# Editing an antibody against the small subunit of exodeoxyribonuclease VII

Target, the exodeoxyribonuclease VII small subunit from Bacillota: MSLENDIFKIESITQKIESENLSVDEILNLYEEAILISKQCLTNLSSHKGRLTELNSSLEKIIIEDYE

Starting binder, an antibody Fv: VH: QVQLVQSGAEVKKPGSSVKVSCKASGGTFNDHGFSWVRQAPGQGLEWMGGIIPLLGTANYAQKFQGRVTITADESTSTAYMELSSLRSEDTAVYYCARGEGLLGSHLDIWGQGTMVTVSS VL: DIQMTQSPSTLSASVGDRVTITCRASRDIIFTVAWYQQKPGKAPKLLIYLGDYLESGVPSRFSGSGSGTEFTLTISSLQPDDFATYYCQQTYDASVLTFGGGTKVEIK

Structure prediction before any mutation:
């Protein structure tokens, strides 16, 4: 799942809660679902962080070779 | 591994009651909602009710209100469903299922099912 | 209560076909729908939650889509293991869970 999709869903839940007269049970359930989606977001960010670290290492190697 | 193991098949007479157990293992019990879903032969899924053990709160489908009681025992990690005043129409497989998260809206782990046959 | 209307009730298909199952909610539930697969004599199995998230271990040929009141489960290329009954479920109101009537996918 894309990070953009996760953020869109969190925004959609927020908008629904703010714009409608939901029951307490509905609000609590949507809030719990937003937390679940937020965990997916953190997992995706951790994955991107690892790929950025790998790319940065590759770029550093290229720069070192240019100075020799 | 989270697992839900249900009590065995039962044959009951009309007018009696049945109590089905659902024991959770391999995970936390209180952090999840639990639901009871039945399925008559050749029919679809029918939610009967559920419980949030941490809060002690049970909800029931209107169709079963007054006939079904759902409880939980934290010390044994076991949920129970009791259906009273049984009729032949109550012949079904009864599933327990665990929800993702406390409120348990979607059901990620299911028990094996318990066949309850109501016949005279 | 939120009613879920599922169509078709029965679908005949061949291995390799693209299969589409539709579920309609009686009110706007944004994307809060789950999909289950059930084989005879077995408990249902969660496939998709919150509209389009794939449950762990579920093949990528399964996908979910839709928002508001209309939702779709798609199997991109039907496999022999996919002949089963499928149920949608709303996950908007956790105090009263409701399921669609089911779609049986049969071999043509």
């Amino acid at each position: 799942m894309s990070l953009e999709n996760d953020i869109f869903k969190i925004e959609s839940i927020t908008q629904k809660i703010e714009s409608e007269n939901l029951s307490v049970d509905e609000i609590l359930n949507l809030y719990e679902e937003a937390i679940l989606i937020s965990k997916q977001c953190l997992t995706n960010l951790s994955s991107h962080k690892g790929r950025l670290t790998e790319l940065n290492s590759s770029l550093e190697k290229i720069i070192i070779e240019d100075y020799e | 591994q989270v697992q839900l193991v249900q009590s065995g098949a039962e044959v009951k007479k009309p007018g009696s009651s049945v109590k089905v157990s659902c024991k959770a293992s391999g995970g936390t019990f209180n952090d999840h909602g639990f639901s009871w879903v039945r399925q008559a032969p050749g029919q679809g899924l029918e939610w009967m009710g559920g419980i949030i053990p941490l809060l002690g709160t049970a909800n029931y489908a209107q169709k079963f209100q007054g006939r079904v009681t759902i409880t939980a025992d934290e010390s044994t990690s076991t949920a129970y469903m009791e259906l009273s005043s049984l009729r032949s129409e109550d012949t079904a497989v009864y599933y327990c299922a665990r929800g993702e998260g406390l409120l348990g809206s979607h059901l990620d782990i299911w028990g094996q099912g318990t066949m309850v046959t109501v016949s005279s | 209560d939120i009613q879920m209307t599922q169509s078709p009730s029965t679908l005949s298909a061949s291995v390799g076909d693209r299969v589409t199952i539709t579920c309609r909610a009686s009110r706007d539930i944004i994307f809060t729908v789950a999909w289950y697969q059930q084989k005879p004599g077995k408990a249902p199995k969660l496939l998709i939650y919150l509209g389009d998230y794939l449950e762990s271990g579920v093949p990528s040929r399964f996908s979910g889509s839709g928002s508001g009141t209309e939702f779709t489960l798609t199997i991109s290329s039907l496999q022999p293991d996919d002949f089963a009954t499928y149920y949608c479920q709303q996950t908007y109101d956790a105090s009263v869970l409701t399921f669609g009537g089911g779609t049986k996918v049969e071999i043509k």

The site is mostly helical. Target I13, L28, L30, L36 and I37 offer hydrophobic surface, surrounded by basic K9 and K16, acidic D6, D25, E26, E32 and E33, and polar N5, N29 and Q40. The antibody meets it mainly through CDR-H3 and the three light-chain CDRs. Numbering runs sequentially along each chain.

All structures and binding effects here are computed, and none has been tested experimentally. Each design is compared with the baseline, the best design so far.

## 1. Light-chain L50->T, Y53->I and T91->I

Problem: Do these edits hurt predicted binding?

Solution: Yes, severely, and no reliable complex emerges. In the baseline, light-chain L50 packs against target E33 and I37, Y53 hydrogen-bonds to target D6, and T91 to target E33. Isoleucine can make neither side-chain bond, but the blame cannot be divided among three simultaneous edits.

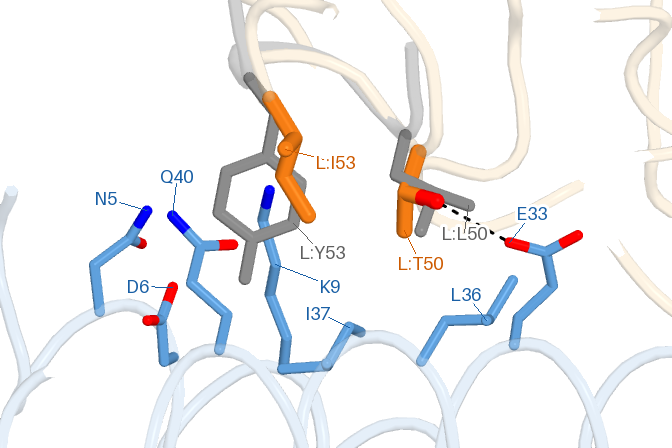
Light-chain L50->T and Y53->I near target K9, E33 and I37, with old side chains gray, new ones orange and target residues blue. Dashes in these pictures mark polar contacts in a single prediction; the text goes by what most predictions agree on, which may be fewer bonds.

## 2. Light-chain F31->N

Problem: Does this edit leave predicted binding unchanged?

Solution: No, it falls sharply. Light-chain F31, in CDR-L1, rests on target K9, I13 and I37, while the asparagine variant cannot be placed with confidence. A small polar amide is probably a poor cover for two isoleucines and a lysine's hydrocarbon stem.

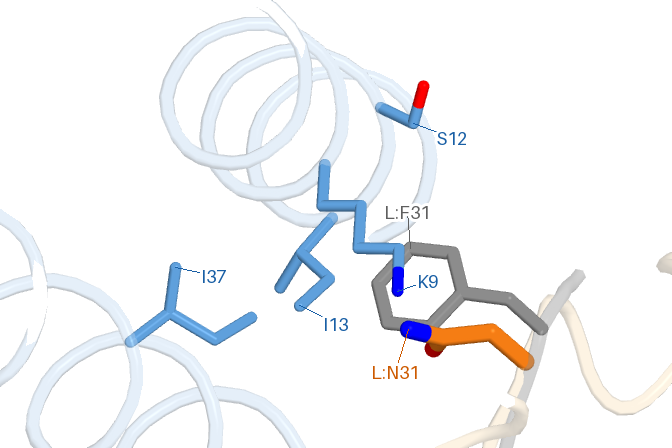
Light-chain F31->N beside target K9, S12, I13 and I37.

## 3. Light-chain D28->P

Problem: Is this variant predicted to be a poorer binder than the baseline?

Solution: Yes, a poorer one. Light-chain D28, in CDR-L1, holds target K16 through a salt bridge and a backbone hydrogen bond. Proline only grazes that lysine, and light-chain I30 also loses contact with it. Releasing K16 likely outweighs the new packing of light-chain D93 on target E26.

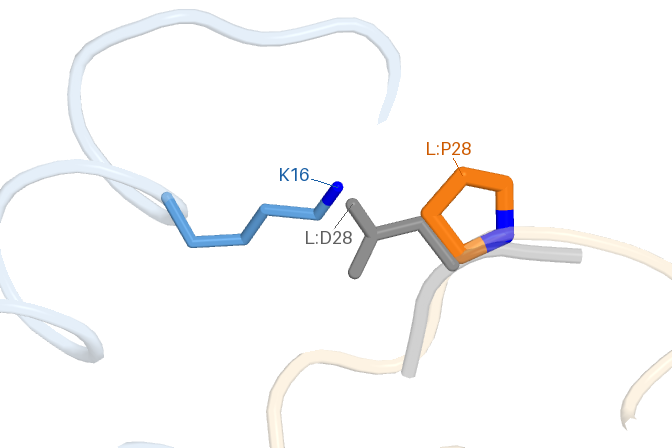
Light-chain D28->P beside target K16.

## 4. Light-chain Y53->L

Problem: Does this edit compromise predicted binding?

Solution: Yes, badly. Light-chain Y53, in CDR-L2, spans target M1, D6, K9 and I37 and hydrogen-bonds to D6. Leucine keeps only K9, and other contacts loosen, including light-chain F31 against target I37. The position seems to need tyrosine's reach, its hydroxyl or both.

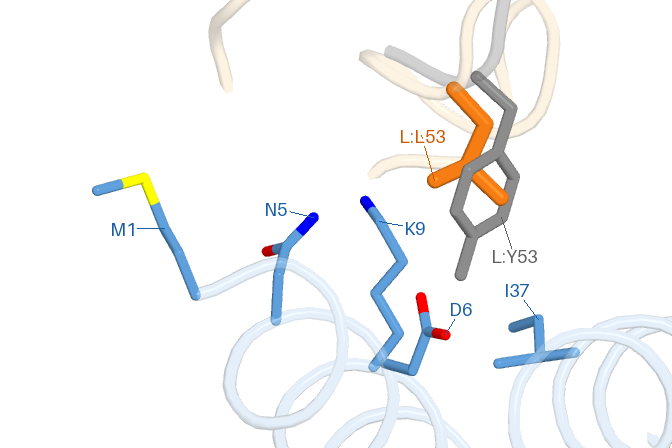
Light-chain Y53->L among target M1, D6, K9 and I37.

## 5. Light-chain D52->R

Problem: Does this edit hurt predicted binding?

Solution: Yes, greatly, leaving no trustworthy pose. Light-chain D52, in CDR-L2, hydrogen-bonds to target N5 and forms a salt bridge with target K9. Arginine would set a bulky positive group beside that lysine, plausibly turning attraction into repulsion.

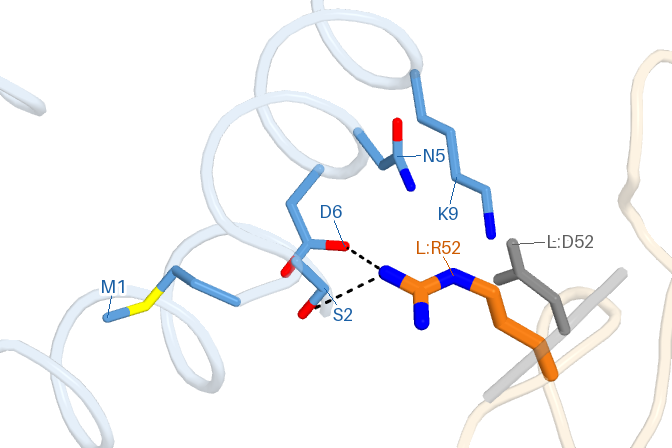
Light-chain D52->R near target N5, D6 and K9.

## 6. Heavy-chain G104->S with light-chain F31->Y and S95->K

Problem: Do these edits leave predicted binding unchanged?

Solution: No, it drops steeply, and the binding mode becomes uncertain. In the baseline, heavy-chain G104 only brushes target E32, and light-chain S95 only brushes target D25. Tyrosine at light-chain 31 would bring a hydroxyl to a largely hydrophobic patch, but losing a glycine could also strain CDR-H3. The cause remains open.

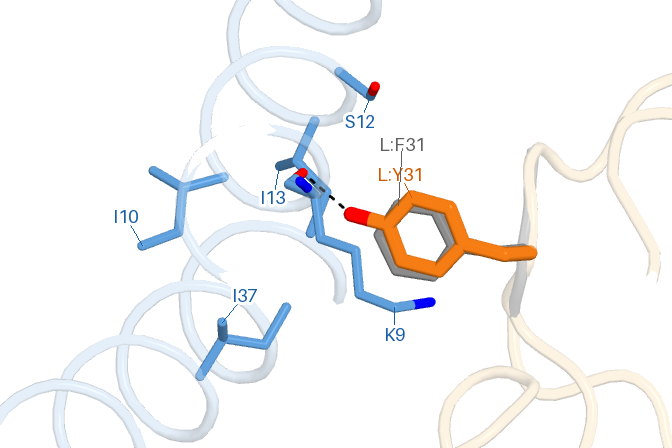
Light-chain F31->Y beside target K9, I13 and I37.

## 7. Light-chain L50->W

Problem: Is this variant predicted to be a poorer binder than the baseline?

Solution: No, it is a better one. Light-chain L50, in CDR-L2, packs on target E33 and I37 and has a backbone hydrogen bond to target K9. Tryptophan instead lies across target L36, I37 and Q40. Its broad ring probably covers this stretch of helix more fully, offsetting losses such as light-chain Y49 against target L36. W50 joins the baseline.

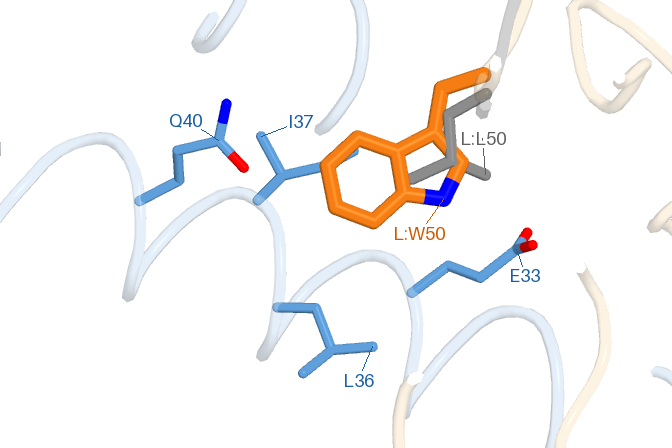
Light-chain L50->W against target E33, L36, I37 and Q40.

## 8. Light-chain D28->W

Problem: Does this edit compromise predicted binding?

Solution: Yes, heavily. Tryptophan keeps the backbone hydrogen bond to target K16 and packs against it, but the salt bridge is gone. New contacts from light-chain Y49 and W50 do not rescue it. Together with the proline result, this suggests that the negative charge matters here.

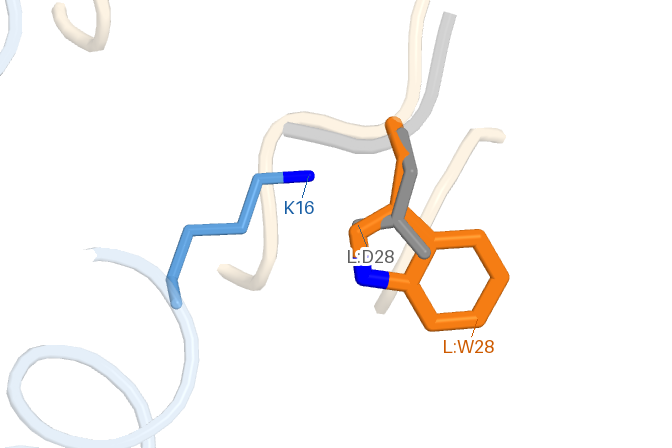
Light-chain D28->W beside target K16.

## 9. Heavy-chain L102->I and L103->E with light-chain D93->S

Problem: Do these edits hurt predicted binding?

Solution: No, they help. Both CDR-H3 positions keep their backbone hydrogen bonds to target E32, and heavy-chain E103 packs on target L28, N29 and E32 as leucine did. In CDR-L3, D93 sat close to the like-charged target E26, whereas neutral serine barely reaches it.

Heavy-chain S105 regains a hydrogen bond to target N29, and light-chain W50 adds bonds to target K9 and E33. Relieved repulsion is a plausible explanation, though no edit is tested alone. All three enter the baseline.

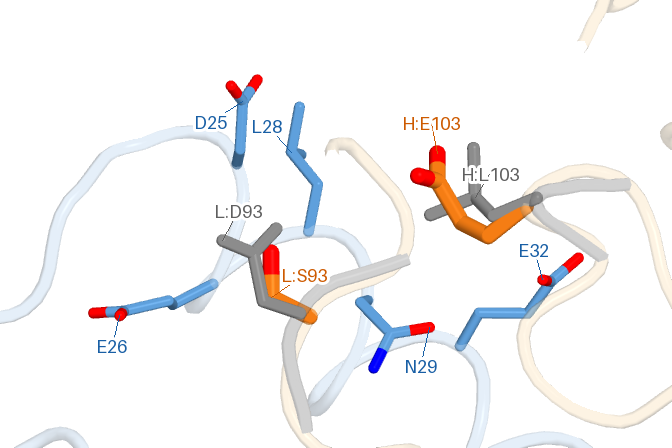
Heavy-chain L103->E and light-chain D93->S near target E26, L28, N29 and E32.

## 10. Heavy-chain E103->D with light-chain F31->L and Y53->F

Problem: Do these edits leave predicted binding unchanged?

Solution: No, it plunges, with no dependable pose. Aspartate shortens the side chain lying along target L28, N29 and E32. Leucine removes the ring from target I13 and I37, and phenylalanine lacks the hydroxyl for target D6. Each edit looks conservative, yet each takes something away, and this design cannot separate them.

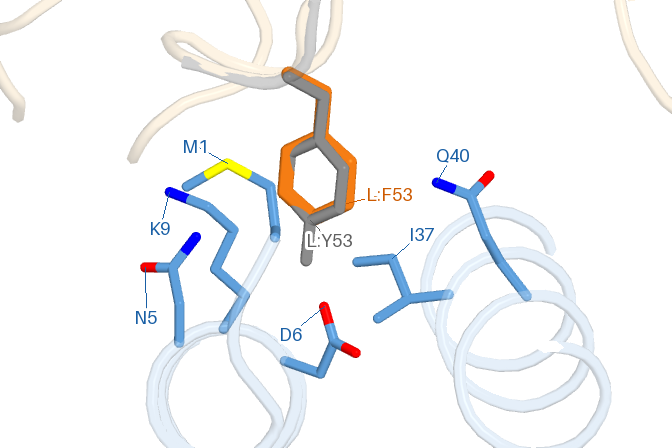
Light-chain Y53->F, overlaid on the baseline's pose, near target M1, D6 and K9.

## 11. Light-chain T91->S

Problem: Is this variant predicted to be a poorer binder than the baseline?

Solution: No, it is about equivalent. Serine keeps this CDR-L3 position's backbone hydrogen bond to target N29 but loses the bond to target E33, and light-chain A94 slips off N29. Those two contacts appear dispensable here. With nothing gained, the baseline keeps T91.

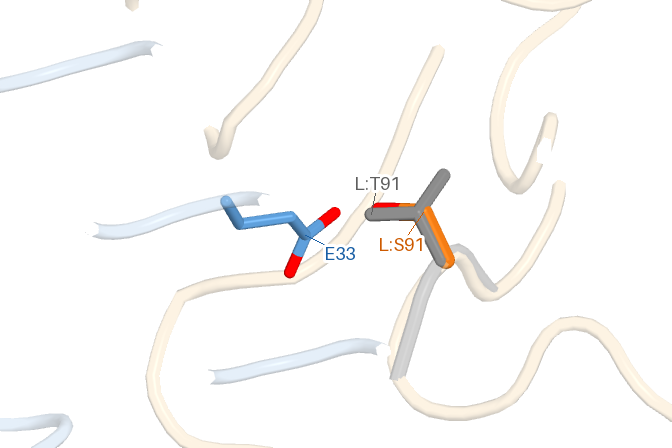
Light-chain T91->S beside target E33.

## 12. Heavy-chain I102->P and E103->L with light-chain S93->N

Problem: Do these edits compromise predicted binding?

Solution: Yes, they do. Heavy-chain P102 packs on target E32 but loses the backbone hydrogen bond, as might be expected of a residue with no amide hydrogen. Heavy-chain L103 keeps its own bond to E32 but leaves target N29, as does heavy-chain S105. Light-chain N93 now presses on target E26. A disturbed CDR-H3 may be responsible, but no single edit is established as the cause.

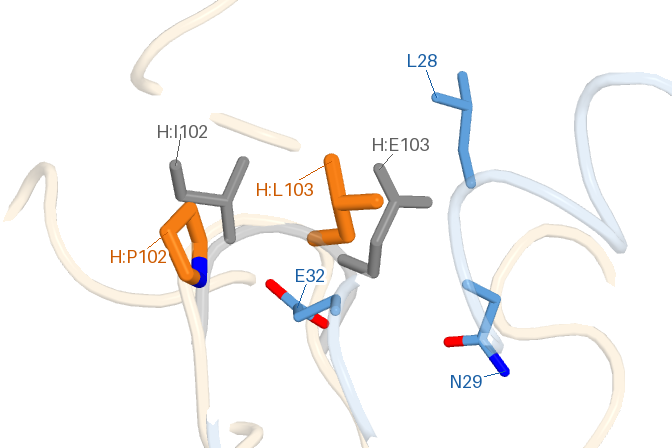
Heavy-chain E103->L and I102->P near target L28, N29 and E32.

## 13. Light-chain F31->L

Problem: Does this edit hurt predicted binding?

Solution: Yes, drastically, and no convincing complex forms. Light-chain F31 now covers target K9, S12, I13 and I37. Since leucine fails as asparagine does, hydrophobicity alone seems insufficient, and the ring's size and flat shape probably matter. This edit could by itself account for design 10.

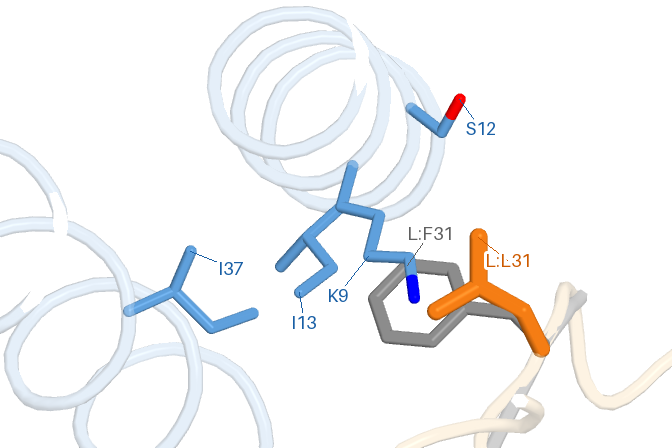
Light-chain F31->L beside target K9, S12, I13 and I37.

## 14. Light-chain Y49->W

Problem: Does this edit leave predicted binding unchanged?

Solution: No, it goes down a long way. Light-chain Y49, a framework residue, hydrogen-bonds to target Q40, which tryptophan hardly touches. Light-chain T91 also loses its bond to target E33, although design 11 tolerates that. The missing hydroxyl or crowding beside light-chain W50 may matter, but the contacts do not fully explain so large a drop.

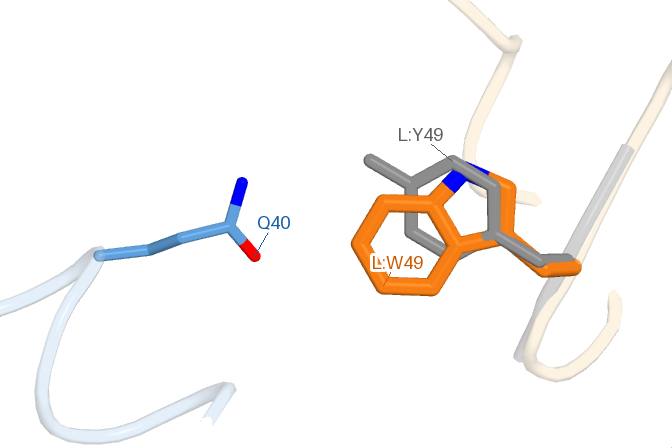
Light-chain Y49->W beside target Q40.

## 15. Light-chain W50->L, G51->A and S93->N

Problem: Is this variant predicted to be a poorer binder than the baseline?

Solution: Yes, it is poorer. Leucine still packs on target E33 and I37 but gives up tryptophan's contact with L36 and hydrogen bond to E33. Light-chain 51 makes no lasting target contact with either residue, and light-chain N93 packs on target E26. Light-chain Y49 recovers target L36, yet the design still falls short. This agrees with design 7, though the other edits may contribute.

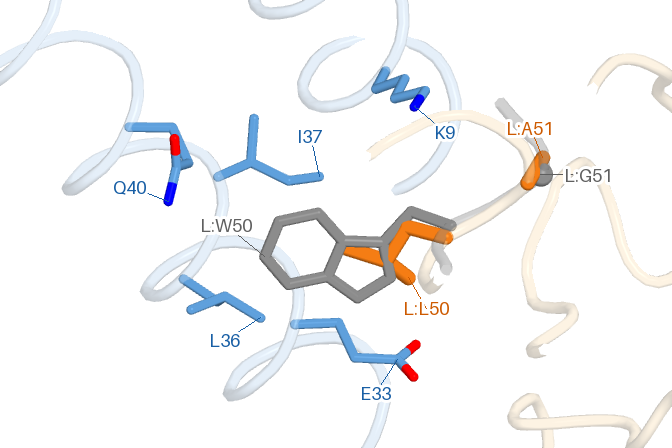
Light-chain W50->L and G51->A near target K9, E33, L36 and I37.

## 16. Light-chain Y92->N

Problem: Does this edit compromise predicted binding?

Solution: Yes, by a wide margin. Light-chain Y92, in CDR-L3, packs on target K16, E26 and L30. Asparagine keeps the backbone bond to target N29 and gains a hydrogen bond to E26, but no longer reaches K16 or L30. The salt bridge from light-chain D28 to K16 also disappears, suggesting that the ring helps position that lysine.

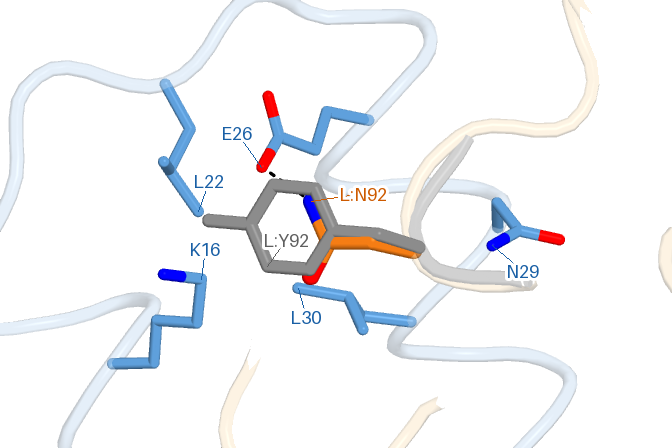
Light-chain Y92->N among target K16, E26, N29 and L30.

## What this target wants

Design 9 is the best overall, carrying heavy-chain L102->I and L103->E and light-chain L50->W and D93->S. Its interface is modelled confidently, and it is predicted to bind better than the starting antibody.

Final sequence: VH: QVQLVQSGAEVKKPGSSVKVSCKASGGTFNDHGFSWVRQAPGQGLEWMGGIIPLLGTANYAQKFQGRVTITADESTSTAYMELSSLRSEDTAVYYCARGEGIEGSHLDIWGQGTMVTVSS VL: DIQMTQSPSTLSASVGDRVTITCRASRDIIFTVAWYQQKPGKAPKLLIYWGDYLESGVPSRFSGSGSGTEFTLTISSLQPDDFATYYCQQTYSASVLTFGGGTKVEIK

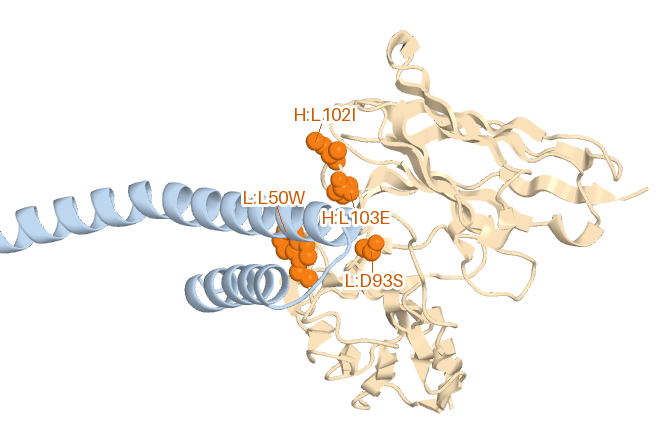
The final complex, with the target pale blue, the binder pale orange and side chains that differ from the start as orange spheres.

The predictions favor aromatic light-chain residues over the target's hydrophobic surface: F31 on I13 and I37, W50 on L36 and I37, and Y92 on L30 and K16. They also favor light-chain tyrosines at 49 and 53, bonding to target Q40 and D6, and aspartates at 28 and 52, pairing with target K16 and K9.

Light-chain 91 accepts threonine or serine. Neutral serine at light-chain 93, near target E26, and a CDR-H3 that keeps its backbone bonds to target E32 are favored too, though that evidence comes only from combined edits.

The predictions argue against shrinking the aromatic residues, removing or reversing the charges that face the two lysines, and enlarging light-chain Y49 to tryptophan.